# Designing a minibinder against the ribonuclease P protein

The target is the ribonuclease P protein component from Chloroflexota.

Target sequence: MQKNFRLTKSSDFADIRKHGKAWSNEDLTLIVKSSNLDMQPISRFGFIVSKKVGNAVVRNRCKRHMRESIKQFAIRKGYDLVFIARPSIANKNHEEIINSMHKLLYSAKLVKC

Starting binder: SEKERIEREGMETILTDLSAVANYLAIAKNATSGRTREMAEDIVEVSIEAIEDIVKKLKKLNQ

Structure prediction before any mutation:
């Protein structure tokens, strides 16, 4: 018997889309997964820093920097994004981090320009 | 009790972290781009670190 399966998105959309995708460059790996918040399509962000980047002080500063930088982008709604910082990010300034994030967001089709 | 609330919240955090690790590993398995090996290695490394942190949280709950 057919439920309201096609009304909401197919109850299996979460299962079909739970296989996320990843993009990487020198500084970052970006993981993207479709959000399962269909009725309230928002995007959520996580920031992880490899222990190879530095000590806890360095890693926390890096996380804070990425959190501030993500605010500059108009990101498509409905996705969960996780940025993983690679060791080379420790040598980058604010503008370079923004550019590195932008390249991945553009490749993932999460920003228009 | 306060102790029971703290233990329950600690366990909920652990379950959330484990779910995140499962998602990371699923993505590593399905990586298909030209940097696929490097991306998979990054994701696996982060997943191992997350599991180590989960183990620490579990040990703290047992004290």
């Amino acid at each position: 018997m057919q439920k309201n399966f096609r009304l909401t998105k197919s109850s299996d959309f979460a299962d079909i889309r739970k296989h996320g995708k990843a993009w990487s460059n020198e500084d970052l790996t970006l993981i993207v997964k479709s959000s399962n918040l269909d009725m309230q399509p928002i995007s959520r962000f996580g920031f992880i820093v490899s222990k190879k980047v530095g000590n806890a002080v360095v890693r926390n500063r890096c996380k804070r920097h990425m959190r501030e930088s993500i605010k500059q982008f108009a990101i498509r709604k409905g996705y969960d994004l996780v940025f993983i910082a690679r060791p080379s990010i420790a040598n980058k300034n604010h503008e370079e981090i923004i550019n590195s994030m932008h390249k991945l967001l553009y490749s993932a089709k999460l920003v228009k320009c | 009790s306060e102790k029971e609330r703290i233990e329950r919240e600690g366990m909920e955090t652990i379950l959330t972290d484990l779910s995140a690790v499962a998602n990371y590993l699923a993505i590593a398995k399905n990586a298909t781009s030209g940097r696929t090996r490097e991306m998979a290695e990054d994701i696996v490394e982060v997943s191992i670190e997350a599991i180590e942190d989960i183990v620490k949280k579990l040990k703290k709950l047992n004290q």

Every structure and every effect on binding described here comes from computation, not experiment.

## The ends of the binder's second helix

Problem: Binder Arg35 lies against target Ser24 and Asn25. Is Arg35→Leu a good or bad idea for binding?

Solution: Neither, really. Predicted binding holds steady, and the starting binder remains the working design. Leucine only grazes target Ala22, suggesting that arginine's contacts matter little here.

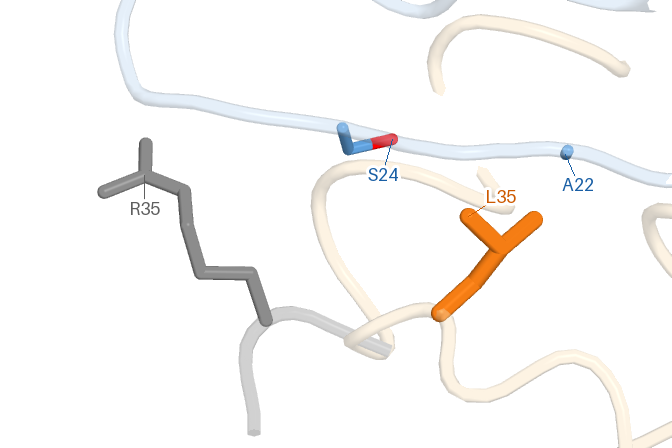
Arg35→Leu near target Ala22 and Ser24, with the old side chain gray, the new one orange and target residues blue, as in all close-ups. Throughout, dashed lines are the polar contacts of just the one model drawn; the text counts only contacts that most of the models share.

Problem: Binder Lys56 sits near another positive charge, target Lys51. May I ask whether Arg35→Gln/Lys56→Glu is bad news for binding?

Solution: No, the prediction is good news, and this becomes the working design. Neither new residue makes a lasting target contact. Relief of charge repulsion is a plausible reason, though the replacements cannot be credited separately.

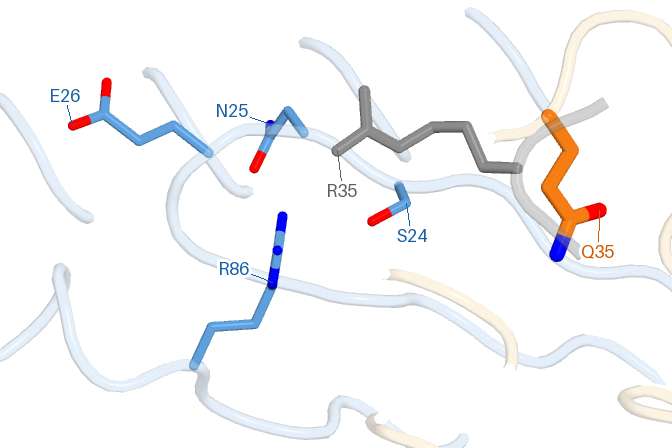
Arg35→Gln near target Ser24, Asn25, Glu26 and Arg86.

## The hydrophobic contacts and their surroundings

Problem: Binder Leu15 touches target Phe13, and binder Val46 rests on target Ile48 and Ile84. What affinity change is expected for Leu15→Phe/Val46→Ile?

Solution: None to speak of, so neither is kept. Phe15 meets target Leu7, while Ile46 retains both isoleucine contacts and adds target Ser50. The extra bulk seems tolerated but unrewarded.

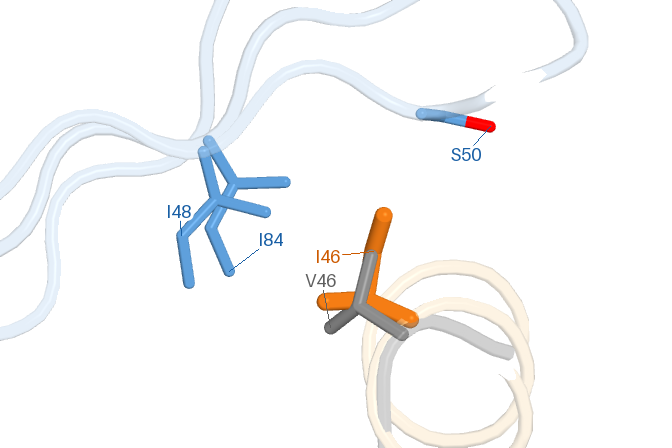
Val46→Ile beside target Ile48, Ser50 and Ile84.

Problem: Binder Ala50 has no steady partner on the target. How does Ala50→Gln affect recognition?

Solution: Predicted recognition improves, and Gln50 joins the working design. It reaches target Ile48, so its added length probably helps. Binder Asn23 also gains a hydrogen bond to the target Gly20 backbone, and binder Ala26 meets target His19, but both contacts appeared in the previous design without benefit.

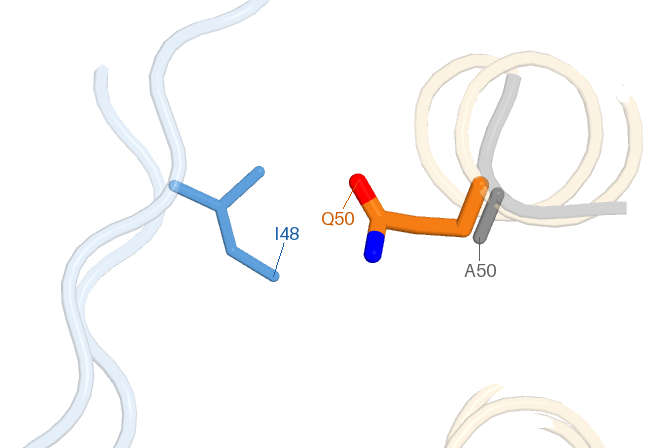
Ala50→Gln beside target Ile48.

Problem: Binder Leu15 still touches target Phe13. Is Leu15→Phe alone a good or bad idea?

Solution: Neither. Modelled binding barely moves, and leucine stays. The ring again settles on target Leu7, apparently trading one hydrophobic contact for another of similar worth.

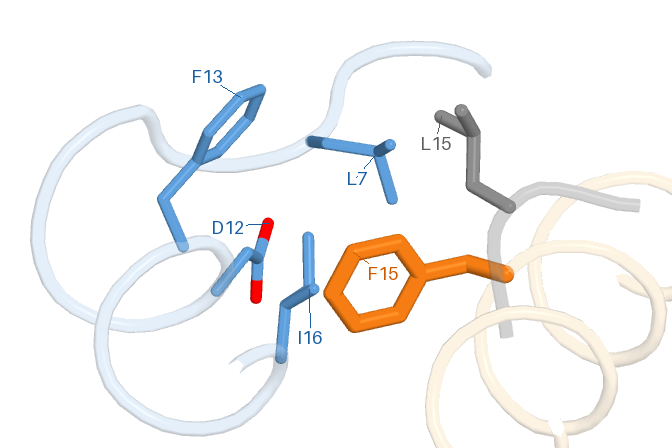
Leu15→Phe among target Leu7, Asp12, Phe13 and Ile16.

Problem: Binder Ala26 touches target His19, while binder Gln35 has no regular partner. Is Ala26→Leu/Gln35→Lys bad news for binding?

Solution: It is predicted to be neither good nor bad, and the working design stands. Leu26 adds target Arg17, binder Asn30 hydrogen-bonds to target His19, and binder Met11 meets target Phe5. Lys35 finds no partner. More contacts need not mean a better design.

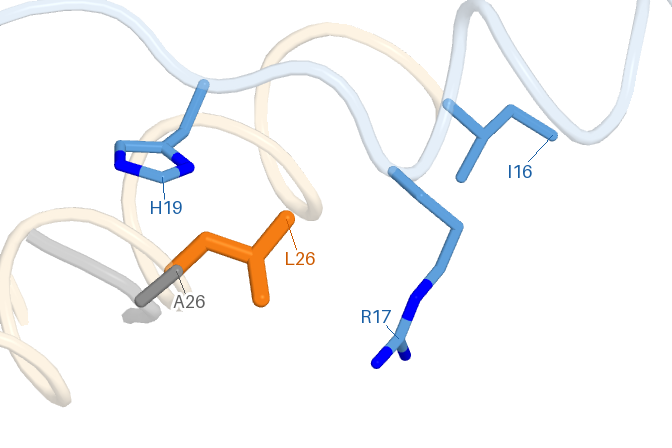
Ala26→Leu near target Ile16, Arg17 and His19.

Problem: Binder Ile27 rests on target Gly20, Lys21 and Ile31, and binder Ile43 on target Thr29. What affinity change is expected for Ile27→Trp/Ile43→Trp?

Solution: A large predicted decrease, and both isoleucines stay. The binder can no longer be placed reliably, so its contacts are unknown. Two bulky rings may overcrowd the face of the target's sheet, though either alone could be responsible.

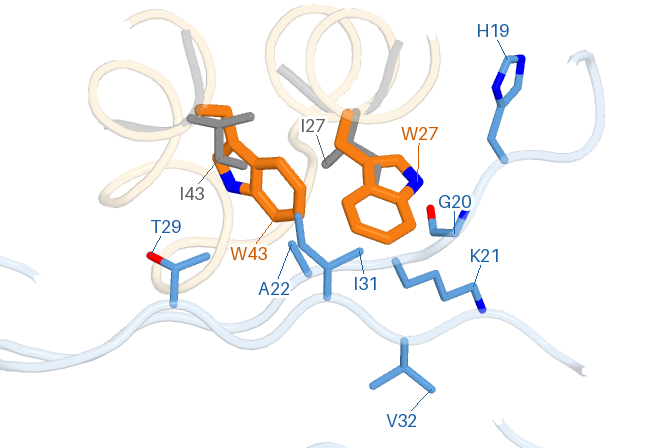
Ile27→Trp/Ile43→Trp laid onto the earlier pose, near target Gly20, Lys21, Thr29 and Ile31.

## Along the second helix, from target Lys51 to Ser24

Problem: Binder Glu49 lies against target Lys51 and hydrogen-bonds to its backbone. Can you work out how Glu49→Asp affects recognition?

Solution: Recognition suffers in the prediction, so glutamate stays. Asp49 holds no steady contact, the binder shifts, and binder Met39 loses target Trp23. Aspartate keeps the charge but is one carbon shorter, which suggests that reach matters here.

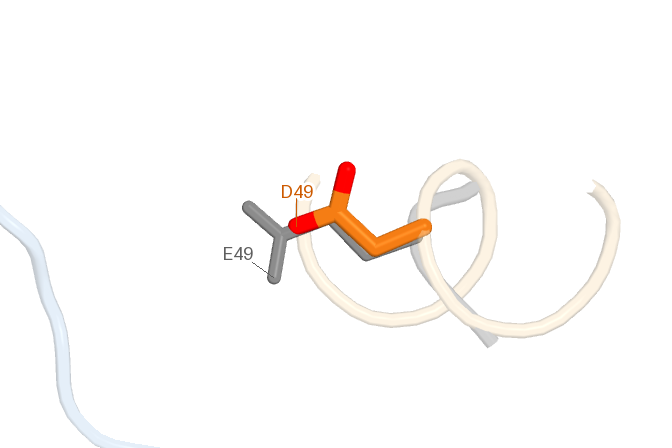
Glu49→Asp, with the old binder laid onto the new pose and no target residue close enough to draw.

Problem: Binder Ile43 touches target Thr29, and binder Glu49 holds target Lys51. Is Ile43→Met/Glu49→Trp a good or bad idea?

Solution: A bad idea. Predicted binding drops sharply, and both replacements are discarded. No trustworthy pose emerges. Tryptophan cannot accept glutamate's backbone hydrogen bond, a likely cost, but Met43 may contribute too.

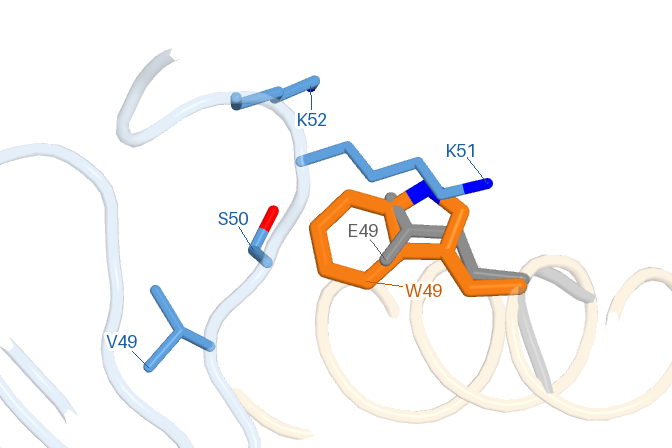
Glu49→Trp laid onto the earlier pose, near target Val49, Ser50, Lys51 and Lys52.

Problem: Neither Thr16 nor Gln35 of the binder keeps a target contact. Would Thr16→Glu/Gln35→Arg be bad news for binding?

Solution: No, the forecast is neither good nor bad, and the working design is unchanged. Both new side chains also lack steady partners, and their opposite charges leave the binder's net charge as it was.

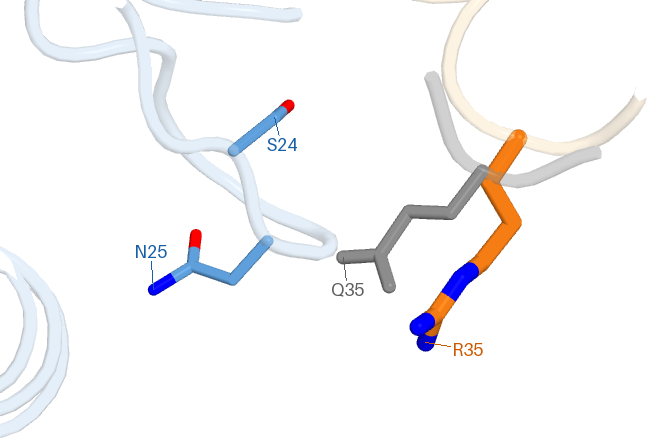
Gln35→Arg near target Ser24 and Asn25.

## The target helix around Ala14 and the sheet beside it

Problem: Binder Asp17 makes no lasting contact with the target. What is the expected affinity change for Asp17→Leu?

Solution: A large predicted increase, making this the working design. Leu17 packs against target Ala14, and the binder shifts. Binder Thr13 now meets target Ser10, and binder Thr16 meets target Ala14 and Lys18. In exchange, binder Asn23 loses its bond to target Gly20, and binder Tyr24 leaves target Ile31 and Ile48. The gain probably reflects this new seating against the target helix.

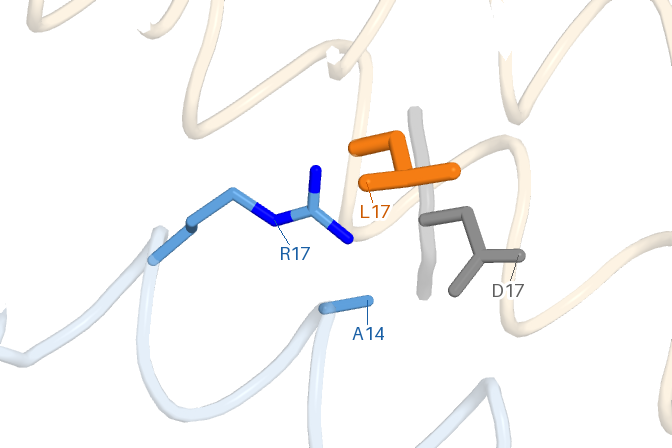
Asp17→Leu near target Ala14 and Arg17, with the old binder laid onto the new pose.

Problem: Binder Gln35 now hydrogen-bonds to the backbone of target Ser24, while binder Lys59 has no steady partner. What does Gln35→Arg/Lys59→Glu do to recognition?

Solution: Modelled recognition improves, and both enter the working design. Arg35 lies against target Ser24 and Asn25, despite the like charge of target Arg86 nearby. Glu59 finds no partner. A more negative binder may suit this basic surface, but neither replacement is tested alone.

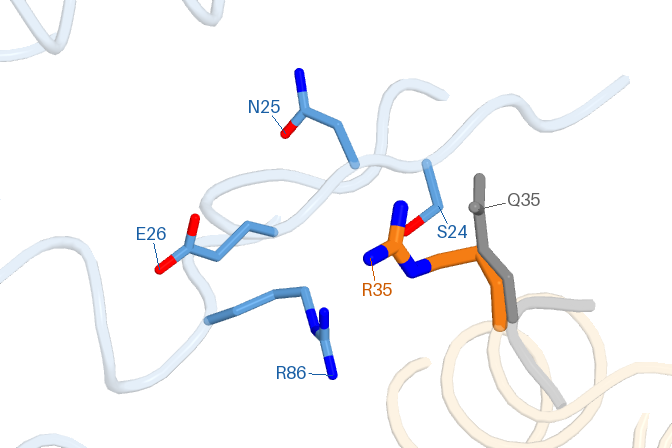
Gln35→Arg near target Ser24, Asn25, Glu26 and Arg86.

Problem: Binder Leu17 rests on target Ala14, and binder Val21 has no regular contact. Is Leu17→Asp/Val21→Ile a good or bad idea?

Solution: A bad idea. Computed binding falls steeply, and neither is kept. Both new residues lack steady contacts. The binder shifts, its Thr13 and Thr16 leave the target helix, and its Tyr24 returns to target Ile31 and Ile48. Losing the newer seating probably explains the drop.

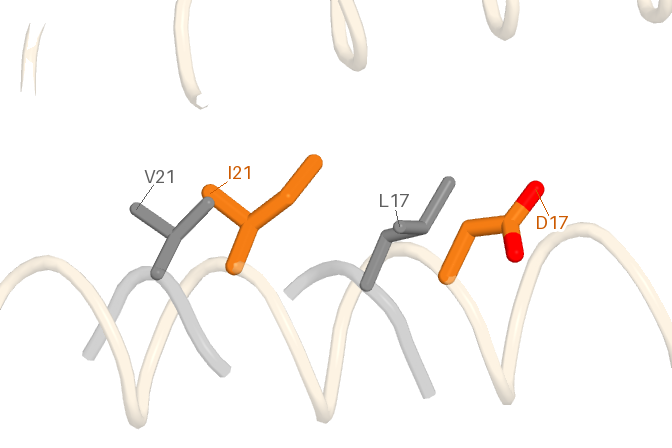
Leu17→Asp/Val21→Ile, with the old binder laid onto the new pose and no target residue close enough to draw.

Problem: Binder Val21 has no steady target partner. Is Val21→Ile by itself bad news for binding?

Solution: No, predicted binding is about the same, and valine stays. Isoleucine makes no lasting contact either. The previous loss therefore seems to come from binder Asp17, alone or in combination with Ile21.

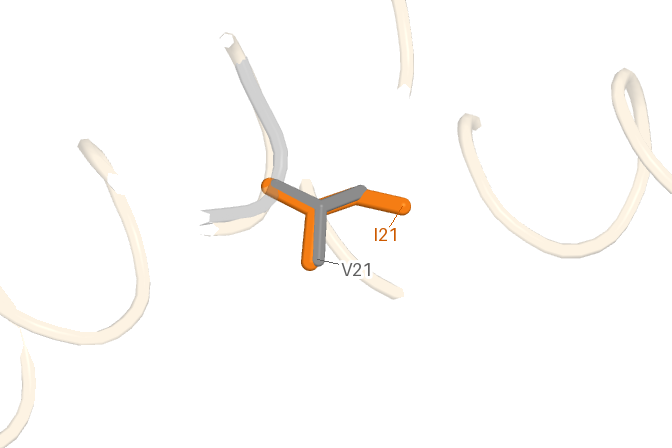
Val21→Ile, with no target residue close enough to draw.

Problem: Binder Met39 covers target Ala22, Trp23 and Ser24. Binder Glu49 lies against target Ser50 and Lys51, hydrogen-bonding to both. What affinity change is expected for Met39→Phe/Glu49→Leu?

Solution: A large predicted decrease, so the working design stands. The binder's placement becomes too uncertain to read contacts from. Leucine cannot supply glutamate's hydrogen bonds, which fits the other losses at position 49, though a rigid ring may also fit poorly where methionine could flex.

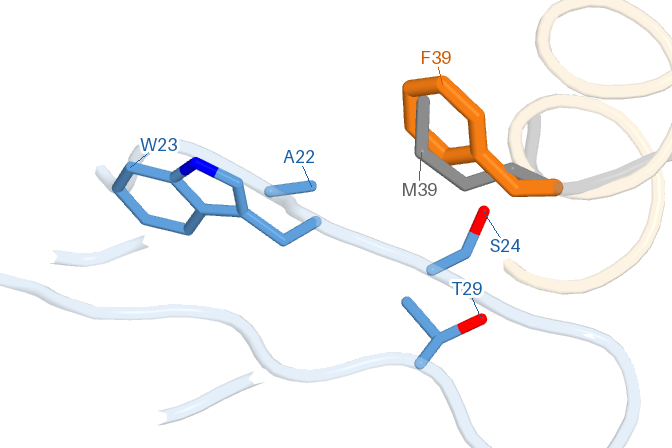
Met39→Phe near target Ala22, Trp23, Ser24 and Thr29.

Problem: Binder Leu17 touches target Ala14. How does Leu17→Tyr affect recognition?

Solution: Predicted recognition looks essentially the same, and leucine is retained. Tyrosine spreads across target Phe13, Ala14 and Arg17, while binder Glu49 stops packing against target Ser50. The site appears to have room for a ring without needing one.

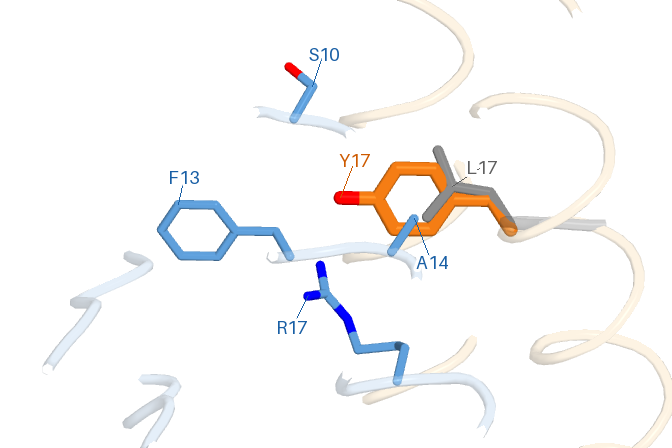
Leu17→Tyr among target Ser10, Phe13, Ala14 and Arg17.

Problem: Binder Leu17 sits on target Ala14, and binder Leu25 has no steady target contact. Is Leu17→Asp/Leu25→Arg a good or bad idea?

Solution: A good idea. Predicted affinity rises, and this becomes the working design. This time Asp17 stays against target Ala14 and forms a salt bridge with target Arg17. Binder Thr13 gains target Ser11, binder Glu45 hydrogen-bonds to target Ser50, and binder Gln50 gives up a hydrogen bond to target Arg17 while packing on target Ser10.

Aspartate thus seems useful when the binder stays seated on the target helix. Arg25 has no steady partner, so the contacts do not explain why that seating survives here.

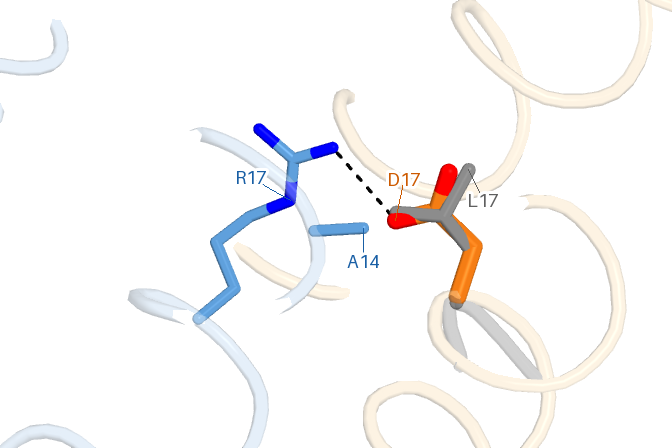
Leu17→Asp beside target Ala14 and Arg17.

## The whole interface

That design is the best overall, with a confidently modelled interface and far better predicted binding than the start. Its net replacements are Leu25→Arg/Ala50→Gln/Lys56→Glu/Lys59→Glu, since positions 17 and 35 have returned to their original residues.

Final binder: SEKERIEREGMETILTDLSAVANYRAIAKNATSGRTREMAEDIVEVSIEQIEDIVEKLEKLNQ

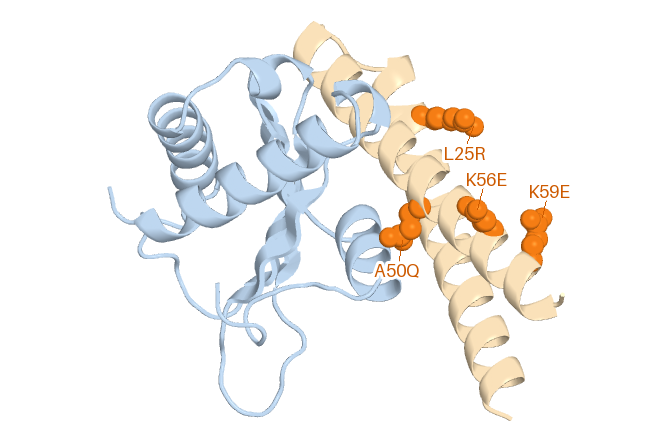
The final complex, with the target pale blue, the binder pale orange and side chains that differ from the start as orange spheres.

The predictions favor a second helix with medium-sized hydrophobic side chains against the target's sheet. Binder Met39 covers target Ala22 through Ser24, binder Ile43 meets target Thr29 and Ile31, and binder Val46 meets target Ile48 and Ile84. Acids border this strip, with binder Glu38, Asp42 and Glu45 pairing with target Arg86 or Lys52. Binder position 49 appears to need glutamate's length and hydrogen bonding to hold target Ser50 and Lys51, and position 50 does better with glutamine than alanine.

They also favor seating binder Thr13, Thr16, Ser19 and Ala20 along the target helix from Ser10 to Lys18. Leucine or tyrosine at binder position 17 supports that seating, while aspartate does so only in the design carrying Arg25. Binder position 35 is permissive, and both designs that turned a lysine at 56 or 59 into glutamate improved.

The predictions argue against shortening or removing binder Glu49 and against pulling the first helix off the target helix. Large aromatic rings at binder positions 27, 39 and 43 also look risky, although each was tried only alongside another replacement.